# Changes to a minibinder against a Bradyrhizobium AMP-binding enzyme

Target, an AMP-binding enzyme from Bradyrhizobium: MLTTSPQVKQAAVIAARDPIRDEEVAAFIVSNDGADASRELAQDIFRFCRERLAAFKLPAWIAFVAELPLTSTNKIQKHVLLGADRDPQSHPGMIDLRQDKTNAIRQSN

Starting binder: SNASRVARFRLNGSLPALAALIDVASDPGDLVFDMDTGEVTVRGDEDVDVEEVARRIKARADEIVAEENQ

Co-folded model of the target and the binder:
Amino acid sequence: MLTTSPQVKQAAVIAARDPIRDEEVAAFIVSNDGADASRELAQDIFRFCRERLAAFKLPAWIAFVAELPLTSTNKIQKHVLLGADRDPQSHPGMIDLRQDKTNAIRQSN
Amino acid sequence: SNASRVARFRLNGSLPALAALIDVASDPGDLVFDMDTGEVTVRGDEDVDVEEVARRIKARADEIVAEENQ
């Protein structure tokens, strides 16, 4: 366990629409204090994952949310996060990491 | 089997758990992690063995923690 790692309170990983590959990985993260919800934090999380996961599995999208939208049966309400089209760019806090993922794929070779 | 299934398990460490969740999630459906309880909730369609997915996430998270201790 890293002493300097960010504190993730909750996370959900869902498929987001991608015009080229049909689906991409989107991670929705609730952090403990929310104060550092930023591109820098998303890139730190991305880098931690890059060092440990195959590059193809890295999240192309990260968003920080105050809470996860769950039904009374604890099912993720994807339309609240991504809209009817499941378009990650429709979420106002969505952080685009597609270029970072492309760079990681190239560097893993 | 039901249309939706849930499995739950406990993890230590938020970043190893998040990385493990992401690593496994590319195959299954919706996955939710709750660090306050240490519980990960795995949900899937009728064809997803959520208990196996949960075991894979825990095993992967344990591997990541072990690698950090090298």
């Amino acid at each position: 366990m890293l002493t300097t790692s960010p504190q993730v309170k909750q996370a959900a990983v869902i498929a987001a629409r991608d015009p080229i590959r049909d689906e991409e990985v989107a991670a929705f993260i609730v952090s403990n204090d929310g104060a550092d919800a930023s591109r820098e934090l998303a890139q730190d999380i991305f880098r931690f994952c890059r060092e440990r996961l195959a590059a193809f599995k890295l999240p192309a999208w990260i968003a920080f949310v105050a809470e996860l939208p769950l039904t009374s049966t604890n099912k993720i309400q994807k339309h609240v996060l991504l809209g009817a089209d499941r378009d990650p760019q429709s979420h106002p806090g969505m952080i685009d990491l597609r270029q970072d993922k492309t760079n990681a794929i190239r560097q893993s070779n | 089997s039901n249309a939706s299934r849930v499995a739950r398990f406990r993890l230590n460490g938020s970043l190893p758990a998040l990385a493990a969740l992401i690593d496994v999630a590319s195959d299954p459906g919706d996955l939710v992690f709750d660090m306050d309880t240490g519980e990960v909730t795995v949900r899937g369609d009728e064809d997803v063995d959520v208990e196996e997915v949960a075991r894979r996430i825990k095993a992967r998270a344990d591997e990541i923690v072990a690698e950090e201790n090298q």

All structures and outcomes below are computational predictions, not laboratory measurements.

## A19V

The A19V variant was predicted to bind about as well as the starting design, which remained the reference. In the binder's first helix, Ala19 rested against target Phe48. Valine also reached target Cys49, Arg52 and Leu53, but binder Leu18 lost its contact with target Ile45, which may have offset the wider coverage.

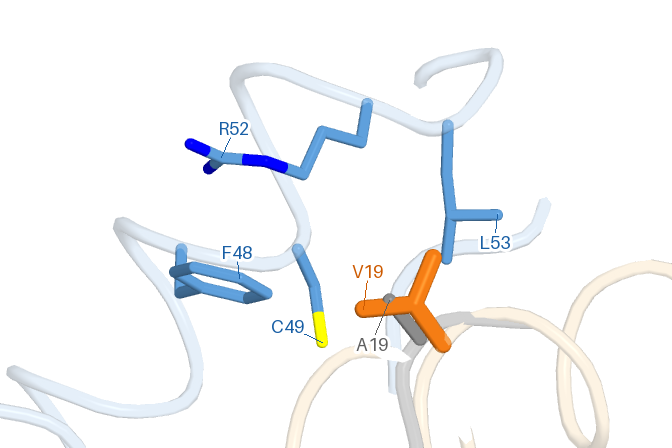
A19V beside target Phe48, Cys49, Arg52 and Leu53, with the old side chain gray, the new one orange and target residues blue. Each close-up shows one of several predicted models, with close polar atoms joined by dashes; the text follows the consensus of the predictions, so the two can differ.

## I64T

As a result of I64T, predicted affinity fell, and the change was discarded. Ile64, in the binder's second helix, packed against target Phe48 and Arg52, whereas the smaller, polar threonine only grazed Arg52. Contacts from the first helix to target Pro6 and Ala11 also disappeared. The exposed Phe48 ring probably benefited from a larger hydrophobic partner.

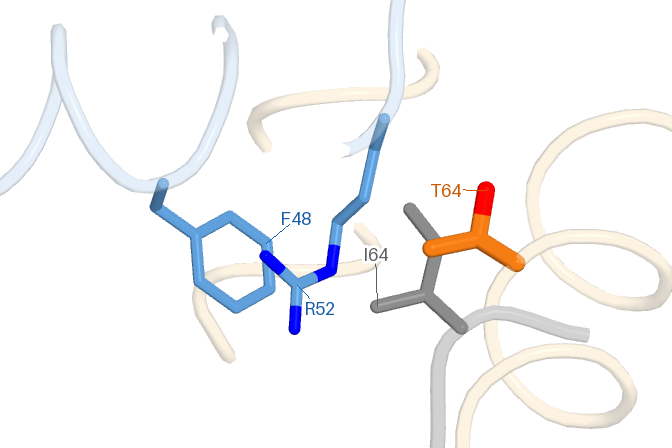
I64T with target Phe48 and Arg52.

## A19L

Modelled binding was reduced after A19L. Leucine reached the same target residues as valine had, while binder Pro16 lost contact with target Phe48 and binder Asp36 with target Lys9. Position 19 seemed to have room for alanine or valine, with the longer leucine perhaps displacing its neighbours. Alanine was retained.

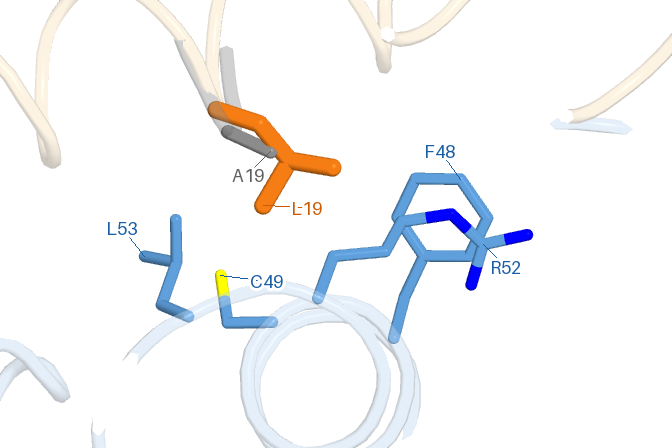
A19L with target Phe48, Cys49, Arg52 and Leu53.

## S14A

Variant S14A showed no appreciable change in computed affinity and was not adopted. Ser14, in the binder's first helix, hydrogen-bonded to the backbone of target Pro6 and lay against target Val8. Alanine kept only the Val8 contact, suggesting that the hydrogen bond contributed little.

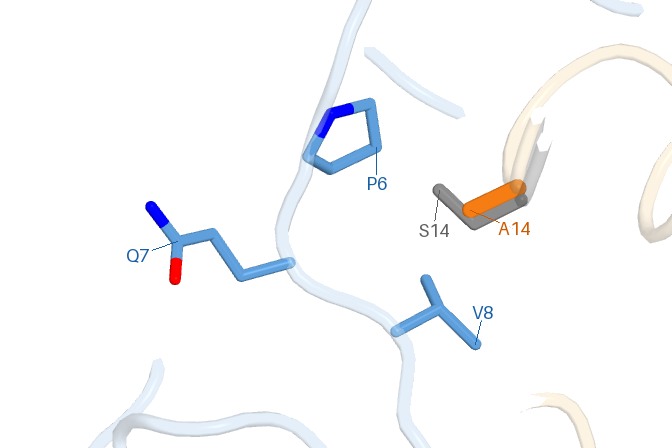
S14A near target Pro6, Gln7 and Val8.

## L18Q

When L18Q was examined, predicted binding was diminished, and the variant was dropped. Leu18 of the binder's first helix had packed against target Ile45. With glutamine, the binder could not be placed reliably, so its new contacts were unknown. A polar amide would plausibly be costly to bury against this hydrophobic surface.

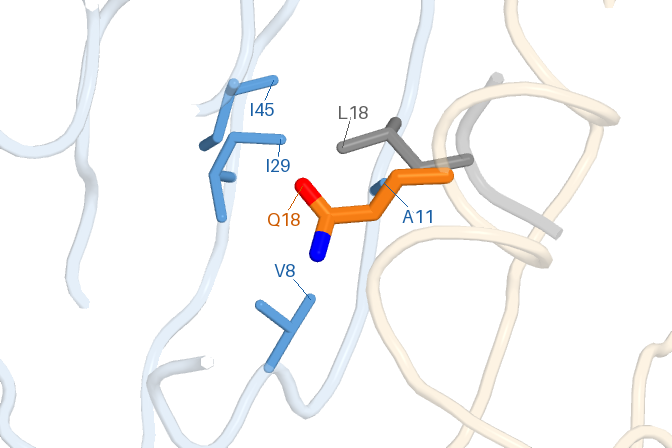
L18Q among target Val8, Ala11, Ile29 and Ile45.

## R8E+I64T

Checked in silico, R8E+I64T looked like a step down and was rejected. Position 8, in the binder's first strand, made no consistent target contact as arginine or glutamate. Thr64 only brushed target Phe48 and Arg52, where isoleucine had packed. Since I64T was unfavorable alone, the charge reversal was not needed to explain the result.

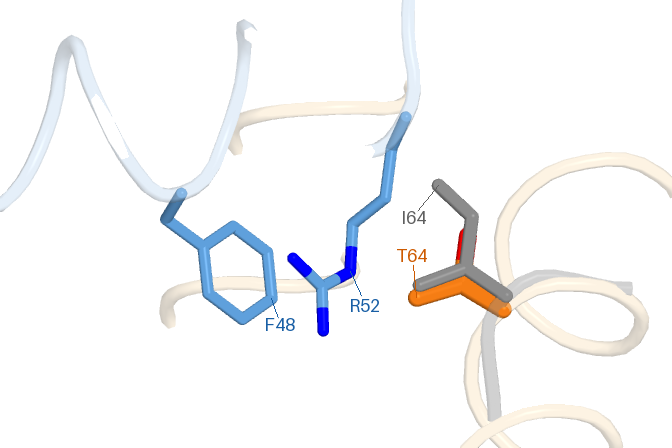
The I64T change of this pair, with target Phe48 and Arg52.

## M35A

The M35A variant was judged an improved binder by prediction and became the reference. Met35, in the loop after the binder's second strand, touched target Val8 and Lys9 and formed a main-chain hydrogen bond with Lys9. Alanine kept both interactions with Lys9 but gave up Val8, and contacts elsewhere with target Ala11 and Asn74 also lapsed. These losses did not explain the gain, although a small side chain may have fitted the loop more easily.

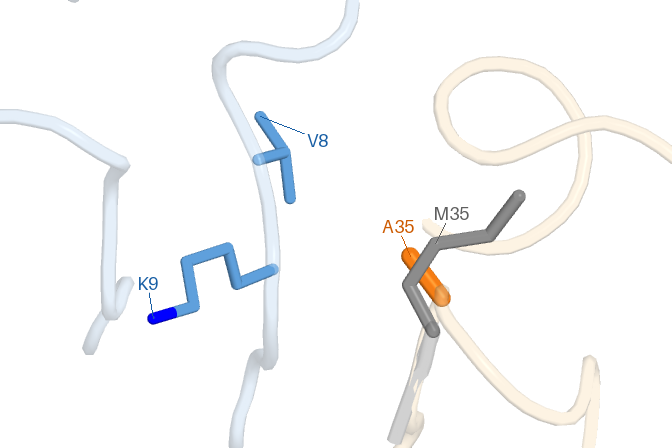
M35A with target Val8 and Lys9.

## E68D

With E68D, predicted affinity rose, and the change joined M35A in the reference. Glu68, near the end of the binder's second helix, had made only glancing contact with target Phe48 and Arg52. Aspartate formed a salt bridge with Arg52. The charge was unchanged, so the shorter side chain probably positioned its carboxylate better.

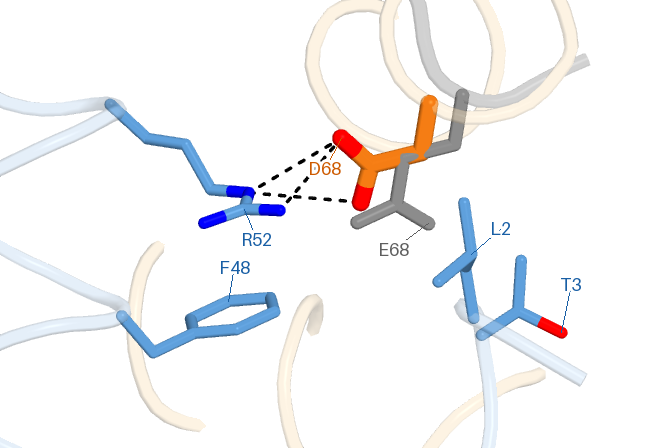
E68D with target Leu2, Thr3, Phe48 and Arg52.

## L15M+A35I

After L15M+A35I, modelled binding was weaker, and neither change was kept. In the binder's first helix, Met15 added target Ile45 to the Phe48 contact made by leucine. Binder Ile35 retained the main-chain bond to target Lys9 but packed against Val8 instead of Lys9. Elsewhere, the main-chain bond between binder Leu31 and target Val13 was lost. The new side chains may have disturbed strand pairing, though their effects could not be separated.

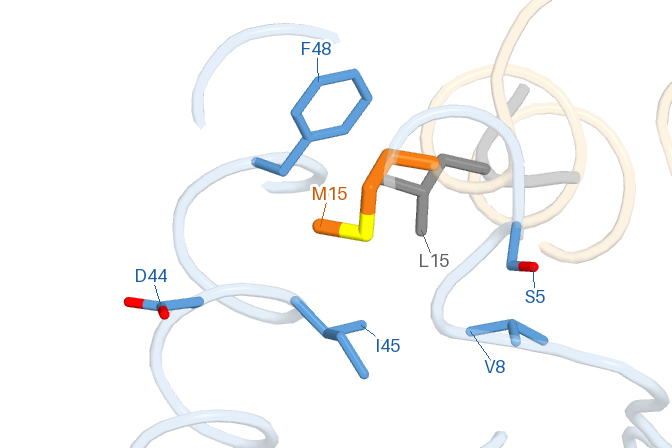
The L15M change of this pair, with target Ser5, Val8, Asp44, Ile45 and Phe48.

## F33I

Variant F33I showed a loss in computed affinity and was set aside. Phe33, in the binder's second strand, bound target Ala11 through its main chain. Isoleucine preserved that bond and added packing on Ala11, but binder Ala25 lost target Val25 and binder Ala35 no longer packed on target Lys9. The aromatic ring may have supported the binder's own shape in a way isoleucine could not.

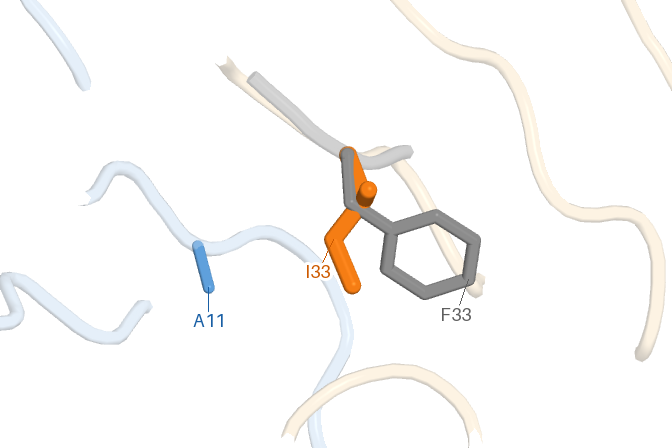
F33I with target Ala11.

## A19E+V32G

In the case of A19E+V32G, predicted binding was greatly diminished, and both changes were discarded. Binder Ala19 had contacted target Phe48, and Val32, in the binder's second strand, target Ile76. No reliable bound arrangement emerged for the variant. Glutamate brought charge to a largely hydrophobic patch, while glycine removed a packing side chain and tends to destabilize strands. Either could have been responsible.

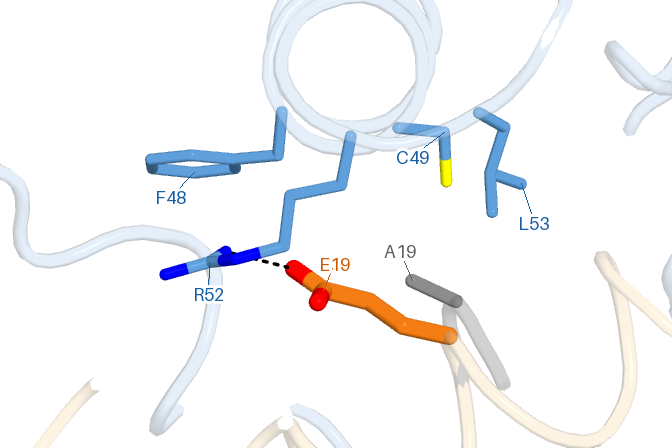
The A19E change of this pair, with target Phe48, Cys49, Arg52 and Leu53.

## S4Y+D27G

In silico, S4Y+D27G looked like an upgrade, and both changes entered the reference. In the binder's N-terminal loop, Ser4 had no lasting target contact, whereas tyrosine packed against target Thr73. In another binder loop, Asp27 had grazed target Glu23, and glycine made no persistent contact. Binder Ile22, Asp30 and Val32 gained interactions with target Val25, Ile76 and Leu70, respectively. Added aromatic packing, removal of an acid near another acid, or greater loop freedom could each have helped.

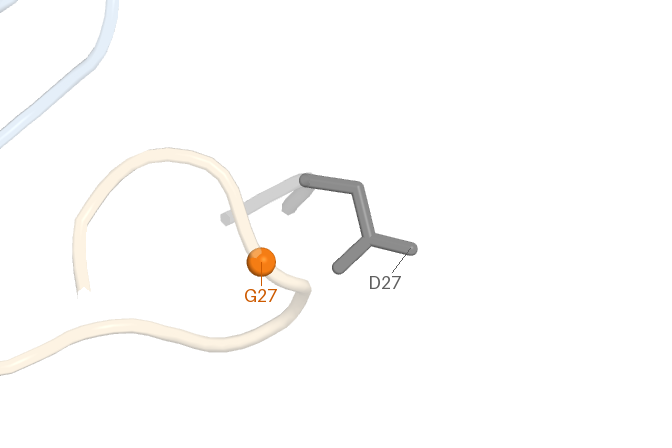
D27G, with the old binder overlaid on the new pose and no target residue near enough to be drawn.

## V32Y

The verdict on V32Y was a binder of equivalent predicted affinity, so valine stayed. Binder Val32 packed against target Leu70 and Ile76. Tyrosine additionally reached target Ala12 and Asn74 and hydrogen-bonded to the Asn74 backbone. However, binder Thr41 and Arg43 lost their contacts with Asn74, so the ring appeared to trade one set of interactions for another.

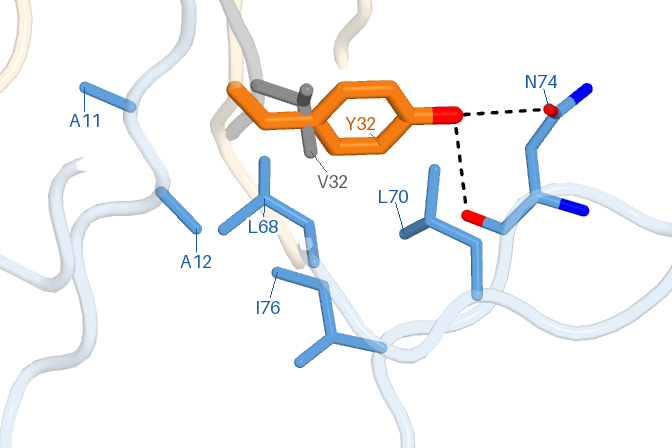
V32Y with target Ala11, Ala12, Leu68, Leu70, Asn74 and Ile76.

## D34L

D34L lowered predicted affinity and was not retained. Asp34, in the binder's second strand, lay against target Gln10 and hydrogen-bonded to it. Leucine kept the packing but could not form that bond, and binder hydrogen bonds to the backbones of target Ile76 and Thr73 also disappeared. A salt bridge gained between binder Asp23 and target Lys57 evidently did not compensate.

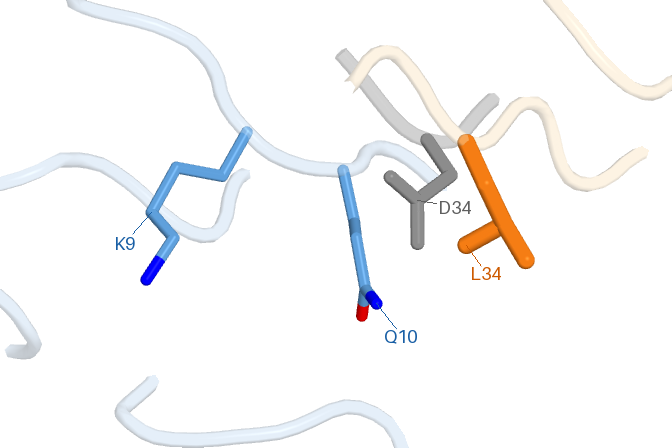
D34L with target Lys9 and Gln10.

## D34N

Modelled binding was essentially unchanged after D34N, and the reference kept aspartate. Binder Asn34 only skimmed target Lys9 and Gln10, without the earlier hydrogen bond. Neither that bond nor the negative charge therefore seemed essential. Taken with D34L, this suggested that a small polar residue suited the site better than a hydrophobic one.

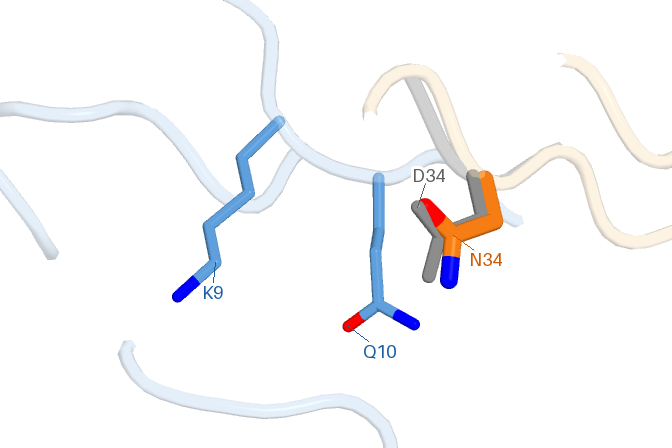
D34N with target Lys9 and Gln10.

## G29I+R43T

Variant G29I+R43T showed a gain in computed affinity and became the reference. At the start of the binder's second strand, Ile29 lightly touched target Val13, where glycine had made no stable contact. Arg43, in the third strand, had hydrogen-bonded to the backbone of target Thr73 and packed on Asn74 and Lys75, placing like charges close together. Threonine kept only the Lys75 packing.

Binder Arg8 took over the bond to target Thr73, and binder Asp30 gained packing on target Ile14 and Lys78, although some contacts, including that of binder Tyr4 with Thr73, were lost. Relief of charge repulsion and a firmer strand were both plausible causes, but neither change was tested alone.

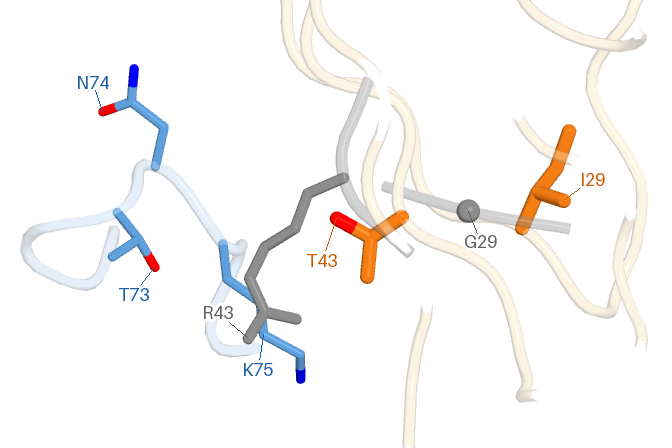
R43T and G29I, with target Thr73, Asn74 and Lys75.

## F33N

On examination of F33N, predicted binding was sharply diminished, and phenylalanine was kept. Binder Asn33 lost the main-chain bond to target Ala11 and merely brushed Lys9 and Gln10. Binder Leu18 and Ile22 also lost their contacts with target Ile45 and Val13, respectively. As with F33I, the effects spread beyond the changed site, consistent with a large hydrophobic ring supporting both strand and helix. The small polar residue was tolerated even less than isoleucine.

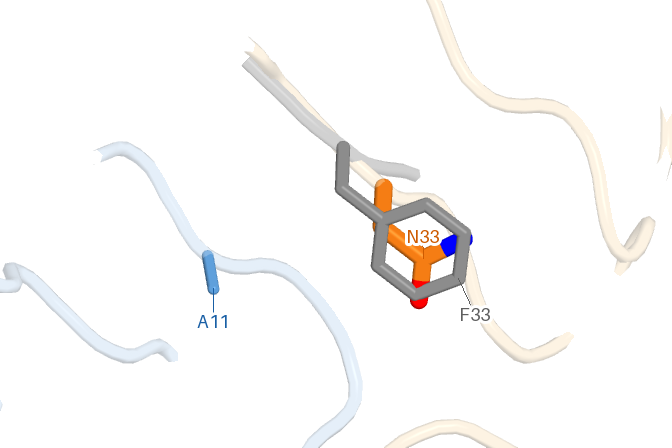
F33N with target Ala11.

## G27S+A35P

Checked computationally, G27S+A35P looked like a large downgrade and was rejected. Binder Gly27 had lain loosely near target Ala15, Glu23 and Arg86, and serine formed a hydrogen bond with Glu23. Binder Pro35 packed on target Val8 and Lys9 but lost the main-chain bond that alanine had made to Lys9. Proline lacks a backbone NH and restricts the chain, making it a plausible cause, although reduced loop freedom at position 27 could not be excluded.

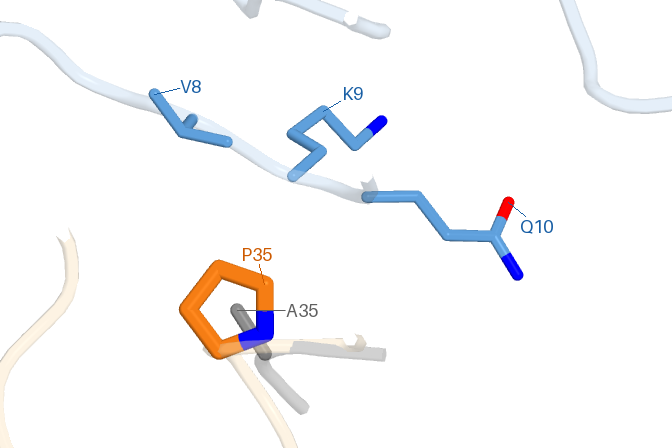
The A35P change of this pair, with target Val8, Lys9 and Gln10.

## Y4F

The Y4F variant was predicted to be an equivalent binder and did not replace the reference. Binder Tyr4 now packed against target Lys75, and phenylalanine did the same, suggesting that the hydroxyl was dispensable.

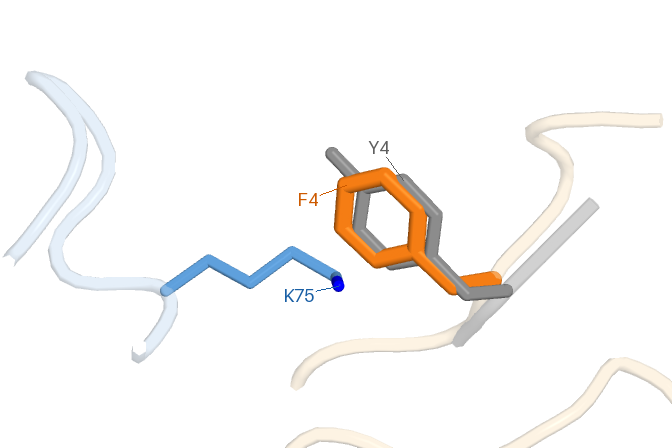
Y4F with target Lys75.

## Final design

The best design overall was the reference established by G29I+R43T, carrying S4Y+D27G+G29I+M35A+R43T+E68D relative to the start. It was predicted to bind far better than the starting design, with a confidently modelled interface.

Final binder: SNAYRVARFRLNGSLPALAALIDVASGPIDLVFDADTGEVTVTGDEDVDVEEVARRIKARADEIVAEDNQ

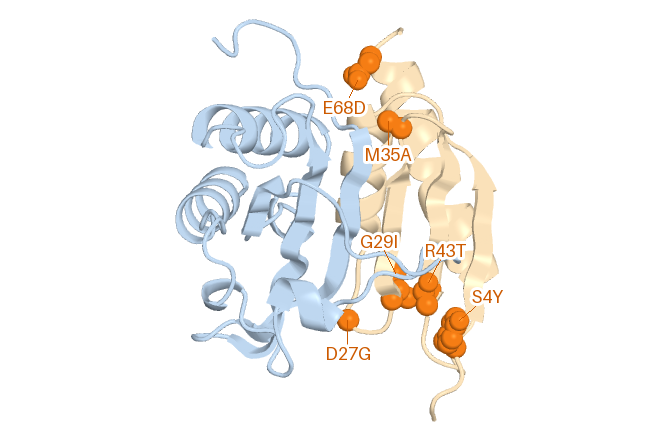
The final complex, with the target pale blue, the binder pale orange and side chains that differ from the start as orange spheres.

## What the predictions favor at this target

The predictions favored a binder that paired with the target's strand edge, with binder Leu31, Phe33 and Ala35 making main-chain bonds to target Val13, Ala11 and Lys9. Position 33 did best with phenylalanine, 34 with a small polar residue and 35 with alanine. At position 32, valine or tyrosine could cover target Leu70.

Alongside this strand, the models favored hydrophobic helical surfaces: binder Leu18 against target Ile29 and Ile45, Ile22 against target Val13, Leu53 and Pro59, and Leu15, Pro16, Ala19 and Ile64 around target Phe48. Position 19 accepted alanine or valine. At the rim, binder Asp68 and Asp30 paired with target Arg52 and Lys78. An aromatic residue at 4, glycine at 27, isoleucine at 29 and neutral threonine at 43 were also favored, though each was introduced as part of a pair.

The predictions argued against polar replacements at binder positions 18, 33 and 64, isoleucine at 33, and leucine at 19 or 34. Glutamate at 19, glycine at 32 and proline or isoleucine at 35 were suspect on the evidence of double changes only. Extra side-chain contacts often brought no predicted benefit when interactions elsewhere were lost.